How does a small helical protein grip a surface where exposed aromatic rings sit among lysines, threonines and bare backbone? The rings call for a nonpolar cover, while the polar groups beside them need partners to replace any water they lose. That is the problem posed by this site on an archaeal ArnR1-like winged helix-turn-helix domain-containing protein, approached here with a 90-residue minibinder. Every structure and binding outcome below comes from computation, not measurement.

The target sequence is: MTLKRDKLSIISEILQKCIGGATKTAIVYQVNLNFKTVNPYLDLLIARGLIEISQGSTVTYTTTEKGIKLLEDLKRVHDVLKETSEQD

The starting binder is: KLHHLKGIQKIIKFLKKEVKKIKNKKLAKFVKSAVKELEEMVEEDDDEDEIKEIVMSLYHIMKSKGLLSKKKQREMKKLMAEFFEELKNQ

Folding the sequences together gives this model.
């Protein structure tokens, strides 16, 4: 049993928060991470085309269509695993 | 070494004083944790660009959440300019 929130749960939360756009600070604040740990996640998600950087008055991260599809898949996986884990 | 730069030390000192004034418990915890992380990164001589980004991000969220008076906003911007200039000359 892990002693911390798993990586896929963190990815799911980031993808959800970035629907409609979010700044890095909003992500760190809402997903309850820190600046050091959020960067590898953002780098991964950008590299895989799951979020994108949007330019404006501030830099924002926006979940792409591919990212929304992954979020839906992750929710199904989490539902199956949560159901199994809770019965343990 | 980053911990020798006076600008970042002044920013950390400024932030530590301002966090004591934050009434919202969740927001205070967030800012306090971010300042501690910033201190650790500076002490470990971590990525300069990442440290600059964290400083900018803290300014932005504190300003947007109404945690900084206009006077404090000007003060923090002066400290940030000092720090960024020190980085250019290093």
């Amino acid at each position: 049993m892990t002693l911390k929130r798993d990586k896929l749960s963190i990815i799911s939360e980031i993808l959800q928060k970035c629907i409609g756009g979010a700044t890095k600070t909003a992500i760190v604040y809402q997903v309850n991470l820190n600046f050091k740990t959020v960067n590898p996640y953002l780098d991964l998600l950008i590299a895989r085309g799951l979020i994108e950087i949007s330019q404006g008055s501030t830099v924002t991260y926006t979940t792409t269509e591919k990212g929304i599809k992954l979020l839906e898949d992750l929710k199904r996986v989490h539902d199956v695993l949560k159901e199994t884990s809770e019965q343990d | 070494k980053l911990h020798h730069l006076k600008g970042i030390q002044k920013i950390i000192k400024f932030l530590k004083k301002e966090v004591k004034k934050i009434k919202n418990k969740k927001l205070a915890k967030f800012v306090k944790s971010a300042v501690k992380e910033l201190e650790e990164m500076v002490e470990e001589d971590d990525d300069e660009d990442e440290i600059k980004e964290i400083v900018m991000s803290l300014y932005h969220i504190m300003k947007s959440k109404g945690l900084l008076s206009k006077k404090k906003q000007r003060e923090m911007k002066k400290l940030m300019a000092e720090f960024f200039e020190e980085l250019k000359n290093q």

Each design is made from the reference, the best binder so far, and compared with it.

What does E37I do? In the binder's second helix, E37 lies against target N34, F35 and K36 and hydrogen-bonds to the backbone of F35 and K36. The substitution is predicted to be deleterious, and no reliable bound arrangement emerges. Isoleucine's side chain cannot form hydrogen bonds, which probably leaves that backbone without a partner.

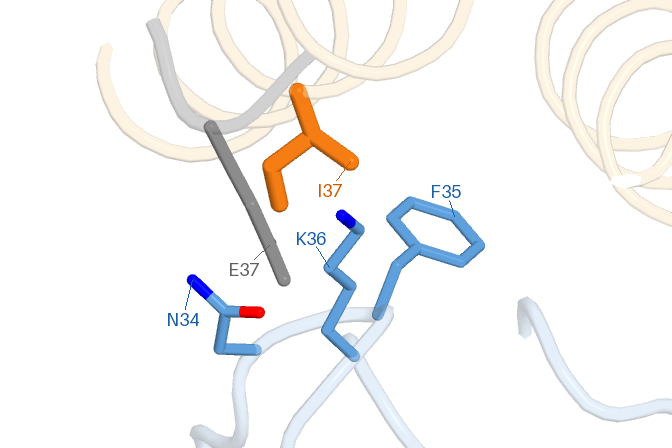
E37I beside target N34, F35 and K36, with the old side chain in gray, the new one in orange and target residues in blue. Dashes in these pictures mark polar contacts in a single prediction; a bond that most other predictions lack is treated as absent in the text.

How does K26N fare, earlier in the same helix, where the lysine rests on target Y29? The prediction is deleterious, with the binder's placement uncertain. Asparagine may be too short and polar to cover the ring as lysine's hydrocarbon stem does.

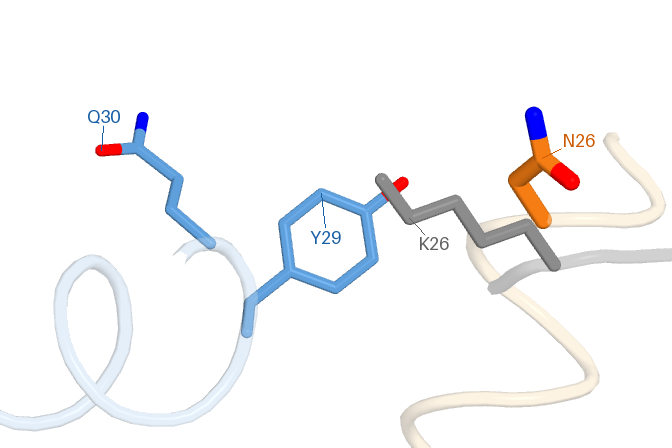
K26N near target Y29 and Q30.

What about E50N, in the third helix, where the glutamate hydrogen-bonds to target N39? This design is predicted to be beneficial and becomes the reference. N50 hydrogen-bonds to target K24 as well as N39, and binder E53 gains contacts with target V59 and Y61, although binder F30 slips off target F35 and binder E37 no longer leans on target K36. A shorter, neutral amide may let this helix settle closer to the target's strand.

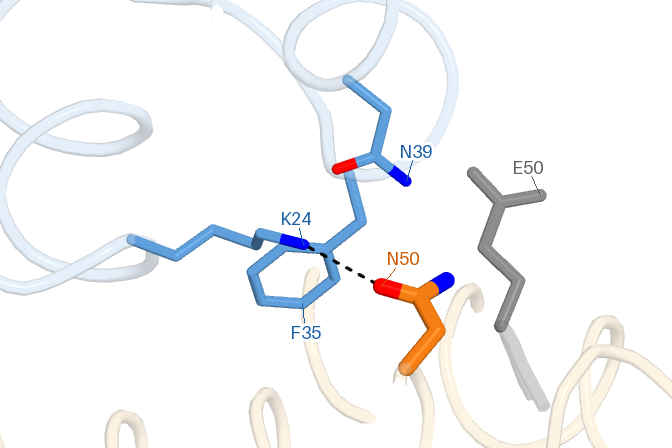
E50N with target K24, F35 and N39.

What happens with E53M? This third-helix glutamate forms a salt bridge with target K24, hydrogen-bonds to Y61 and touches V59. Replacing it is predicted to be strongly deleterious, and the complex cannot be modelled with confidence. Methionine has similar reach but no charge, suggesting that the carboxylate is what matters.

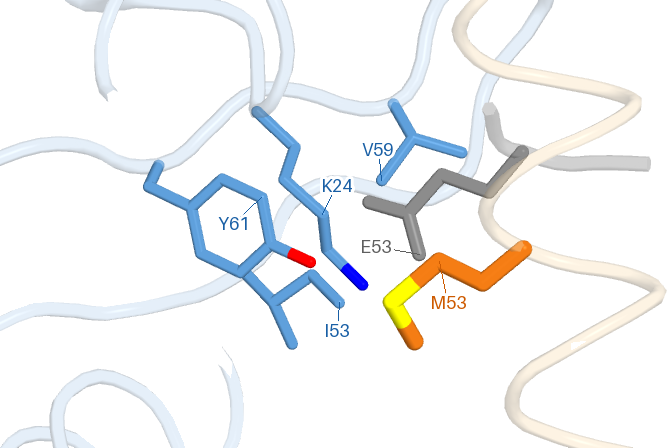
E53M among target K24, I53, V59 and Y61.

And L58N, at a third-helix leucine whose backbone hydrogen-bonds to target T25? It comes out as deleterious in the prediction, with no dependable binding geometry. Asparagine has the same backbone, so the cause may lie in lost hydrophobic support for the helix.

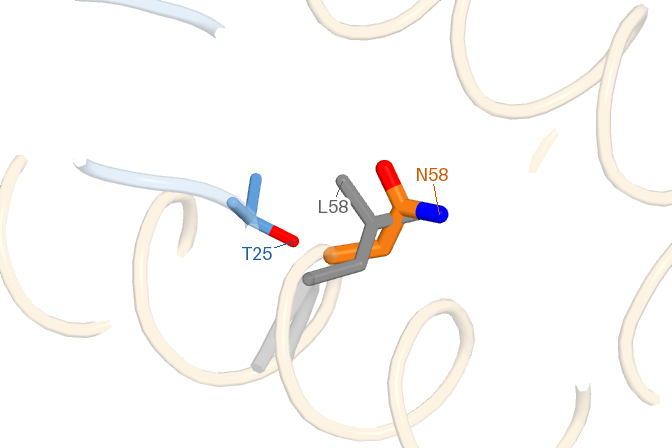
L58N laid onto the earlier design's pose, beside target T25.

How does L58H compare, placing a ring at that same backbone contact with target T25? The predicted effect is strongly deleterious, and the binder finds no convincing position. Both polar replacements do poorly, consistent with a site that prefers a nonpolar side chain.

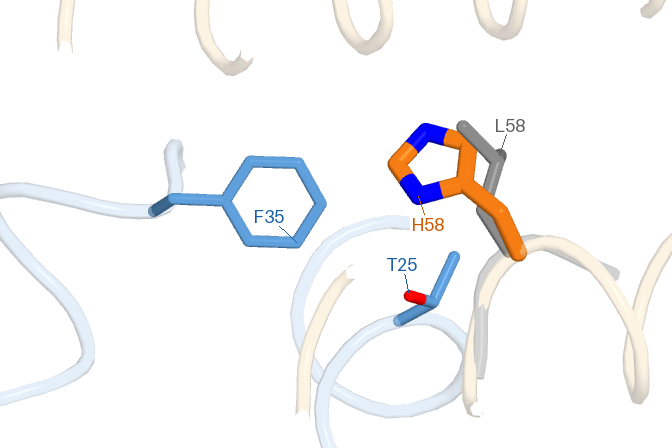
L58H near target T25 and F35.

What comes of V31L, at a second-helix valine with no consistent target contact? It is predicted to be strongly beneficial and joins E50N in the reference. L31 makes no lasting contact either, but binder L58 now meets target F35 and binder H60 meets target T23. Meanwhile binder S57 leaves T23, and L58 loses its backbone bond to target T25. The larger side chain plausibly adjusts how the binder's helices fit together, reshaping the interface from behind.

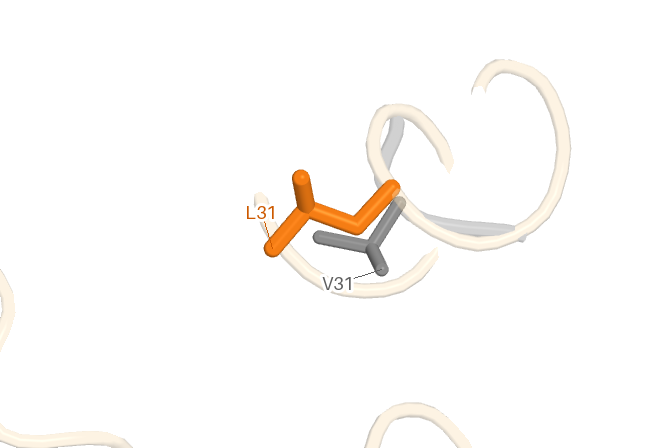
V31L, with no target residue close enough to be drawn.

What does A34W do where the second helix sets a small alanine against target F35? The substitution is predicted to be strongly deleterious, leaving no trustworthy model of the complex. There is probably no room for tryptophan between the helix and the target's ring.

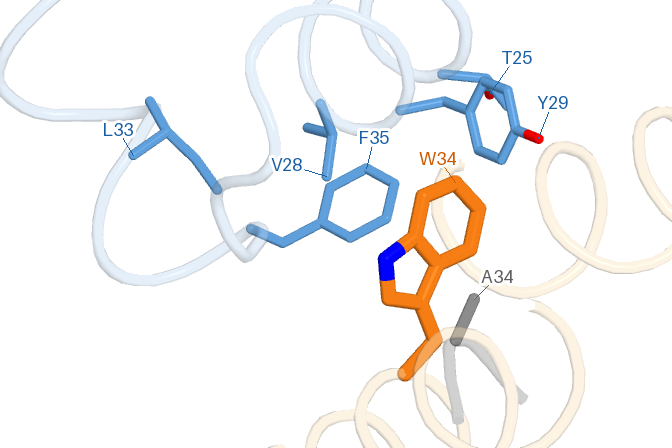
A34W with target T25, V28, Y29, L33 and F35.

How about M80K, at a fourth-helix methionine that has no regular contact with the target? The prediction is neutral, and the reference keeps M80. Lysine does not engage the target either, which probably explains the indifference.

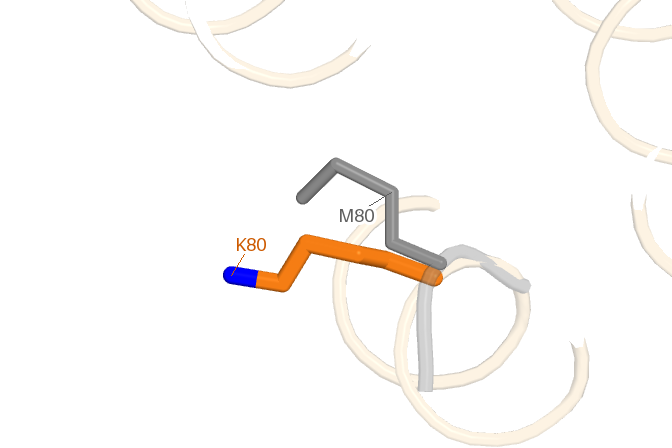
M80K, with no target residue near enough to show.

What follows from A34N, at the binder alanine facing target F35? A strongly deleterious effect is predicted, with no clear docking position. Asparagine adds both bulk and polarity, likely a poor match for a close-lying phenyl ring.

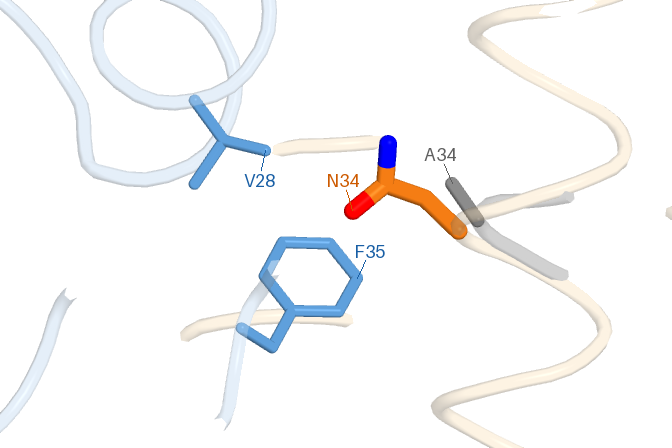
A34N laid onto the earlier design's pose, near target V28 and F35.

Where does N50S lead, given that N50 hydrogen-bonds to target K24 in the current reference? It is predicted to be deleterious. Serine holds no stable contact with the target, binder M41 loses touch with target K36, and binder L58 with target F35. Serine seems too short to reach the partner that asparagine finds.

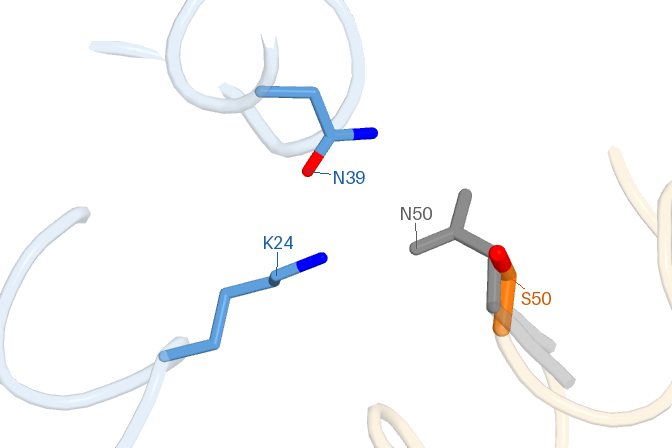
N50S beside target K24 and N39.

What is the effect of M41Y, at a second-helix methionine lying across target F35 and K36? The design is predicted to be strongly deleterious. Tyrosine still touches F35 and even hydrogen-bonds to the K36 backbone, but binder S57 loses its bond to the backbone of target T25, and binder L58 comes off F35. The rigid ring may push the third helix out of place, costing more than the new bond returns.

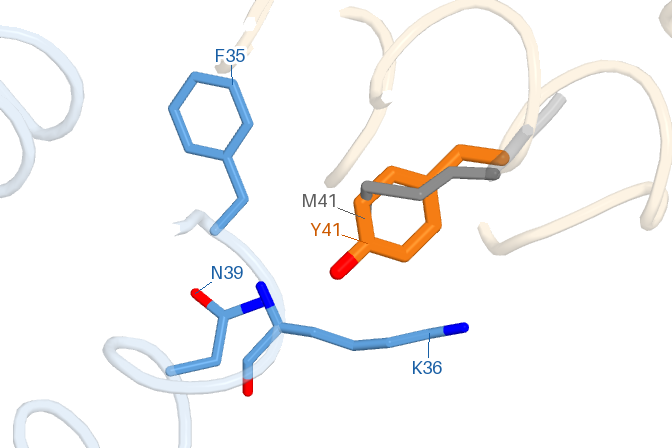
M41Y with target F35, K36 and N39.

How does F30D turn out, when this second-helix phenylalanine nestles against target T25, V28 and Y29? The computed outcome is strongly deleterious, and the binding mode is unresolved. A small, charged aspartate is presumably unable to cover this largely nonpolar patch and costly to bury there.

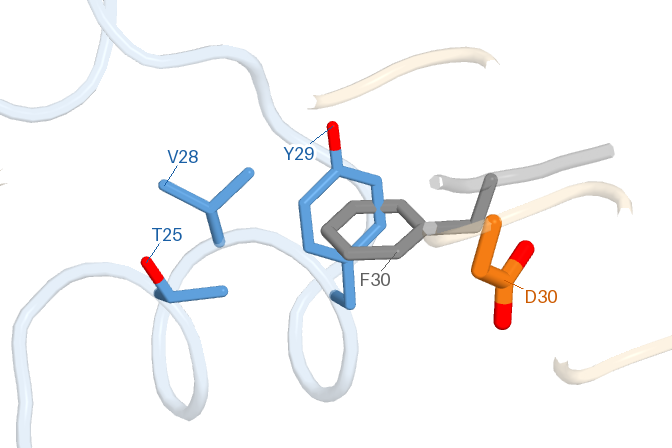
F30D facing target T25, V28 and Y29.

What about E37L, at the glutamate that touches target N34 and F35 and bonds to the F35 and K36 backbone? Leucine is predicted to be strongly deleterious, with no settled placement of the binder. As with isoleucine, nonpolar bulk appears unable to stand in for a polar group.

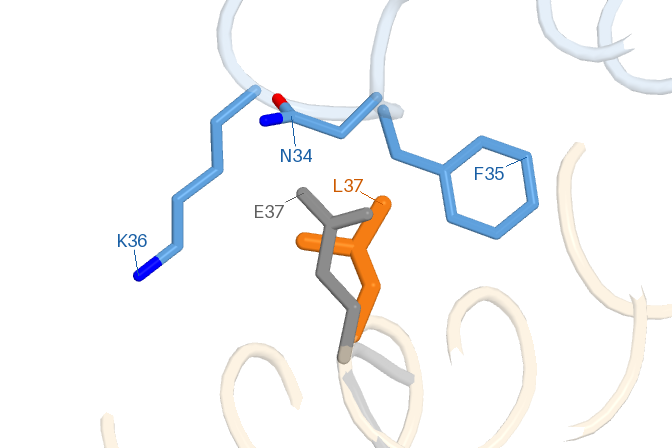
E37L laid onto the earlier design's pose, by target N34, F35 and K36.

What happens with I61F, where a third-helix isoleucine sits on target T25 and Y29? This substitution is predicted to be strongly beneficial and is carried into the reference. F61 keeps those contacts and reaches target A26. Binder K26 regains its contact with Y29, and binder L58 its backbone bond to T25. A broad aromatic ring probably covers this part of the target's helix more fully.

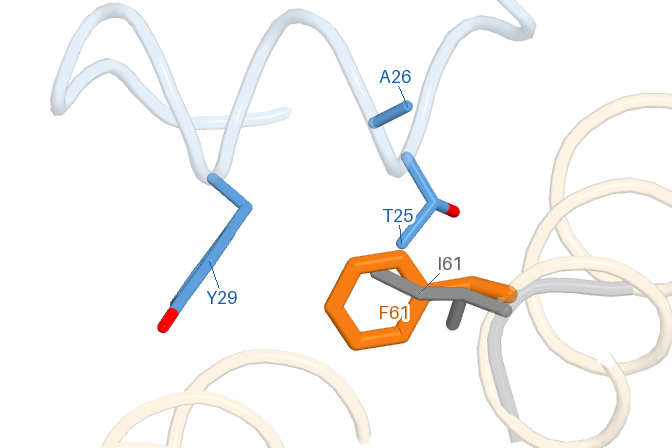
I61F against target T25, A26 and Y29.

How does K26H fare, replacing the lysine that lies along target Y29? Its predicted effect is neutral, so the reference retains lysine. Histidine also rests on Y29. Set beside the asparagine result, this suggests that covering the ring matters more than carrying a full positive charge.

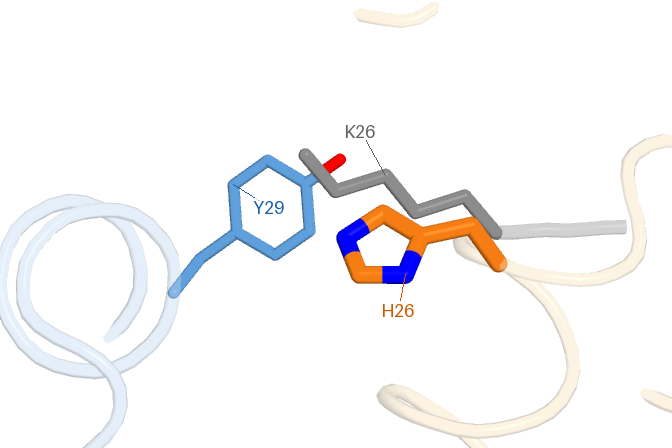
K26H beside target Y29.

What does A34I do to the binder's alanine contact with target F35? The prediction is deleterious. Isoleucine still meets F35, but binder L58 no longer does, and binder M41 parts from target K36. Even a nonpolar side chain seems to act as a wedge here when it is larger than alanine.

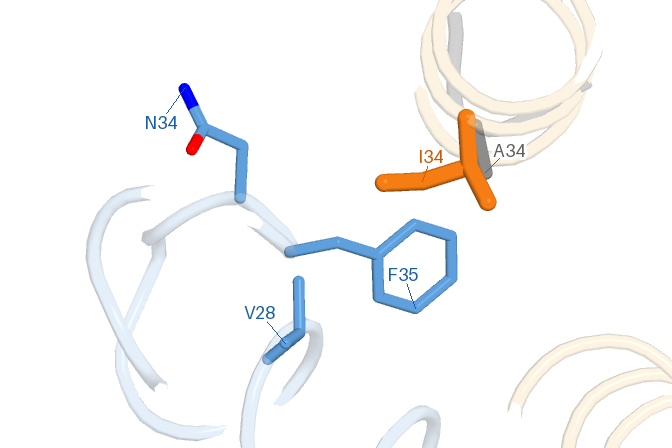
A34I with target V28, N34 and F35.

And E37D, shortening the glutamate that lies by target N34 and F35 and bonds to the F35 and K36 backbone? It is predicted to be neutral and is not carried forward. Aspartate only grazes those residues, while the salt bridge to target K36 passes from binder E44 to binder E40. That rearrangement may offset the lost bonds, and a carboxylate probably suits these polar surroundings better than isoleucine or leucine does.

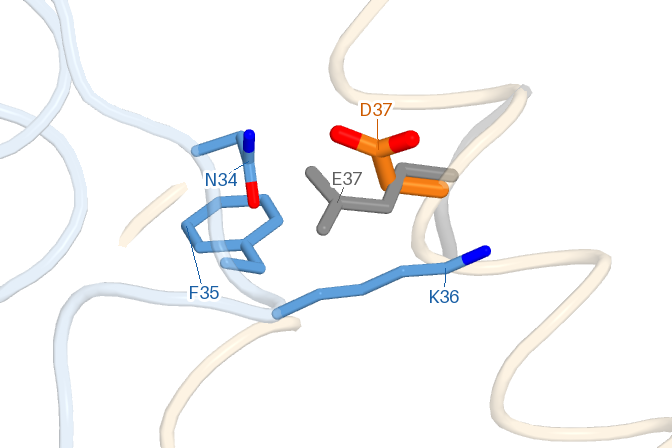
E37D near target N34, F35 and K36.

The best design overall combines V31L, E50N and I61F. It is predicted to bind far better than the start, with a confidently modelled interface.

Its sequence is: KLHHLKGIQKIIKFLKKEVKKIKNKKLAKFLKSAVKELEEMVEEDDDEDNIKEIVMSLYHFMKSKGLLSKKKQREMKKLMAEFFEELKNQ

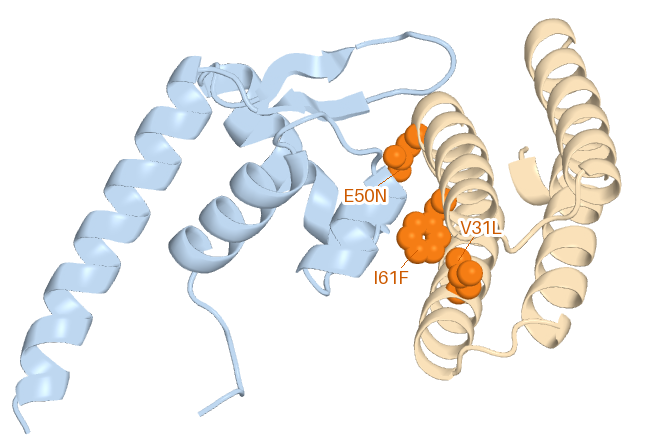
The whole final complex, with the target in pale blue, the binder in pale orange and the side chains that differ from the start as orange spheres.

The predictions favor a binder whose second and third helices fit closely around the target's exposed rings. On the target patch around T25 and Y29, they favor aromatic side chains at binder positions 30 and 61, with lysine or histidine at 26. Around target F35, they favor a small alanine at binder position 34, a flexible methionine at 41 and a nonpolar leucine at 58. Behind the interface, leucine is preferred to valine at 31.

At the polar edges, the favored binder residues are an acid at 37 near the backbone of target F35 and K36, glutamate at 53 for target K24 and Y61, and asparagine at 50 within reach of K24. The substitutions to avoid, by these predictions, are added bulk at 34 or 41, polar groups at 30 or 58, short polar side chains such as asparagine at 26 or serine at 50, and nonpolar replacements for the acids at 37 and 53.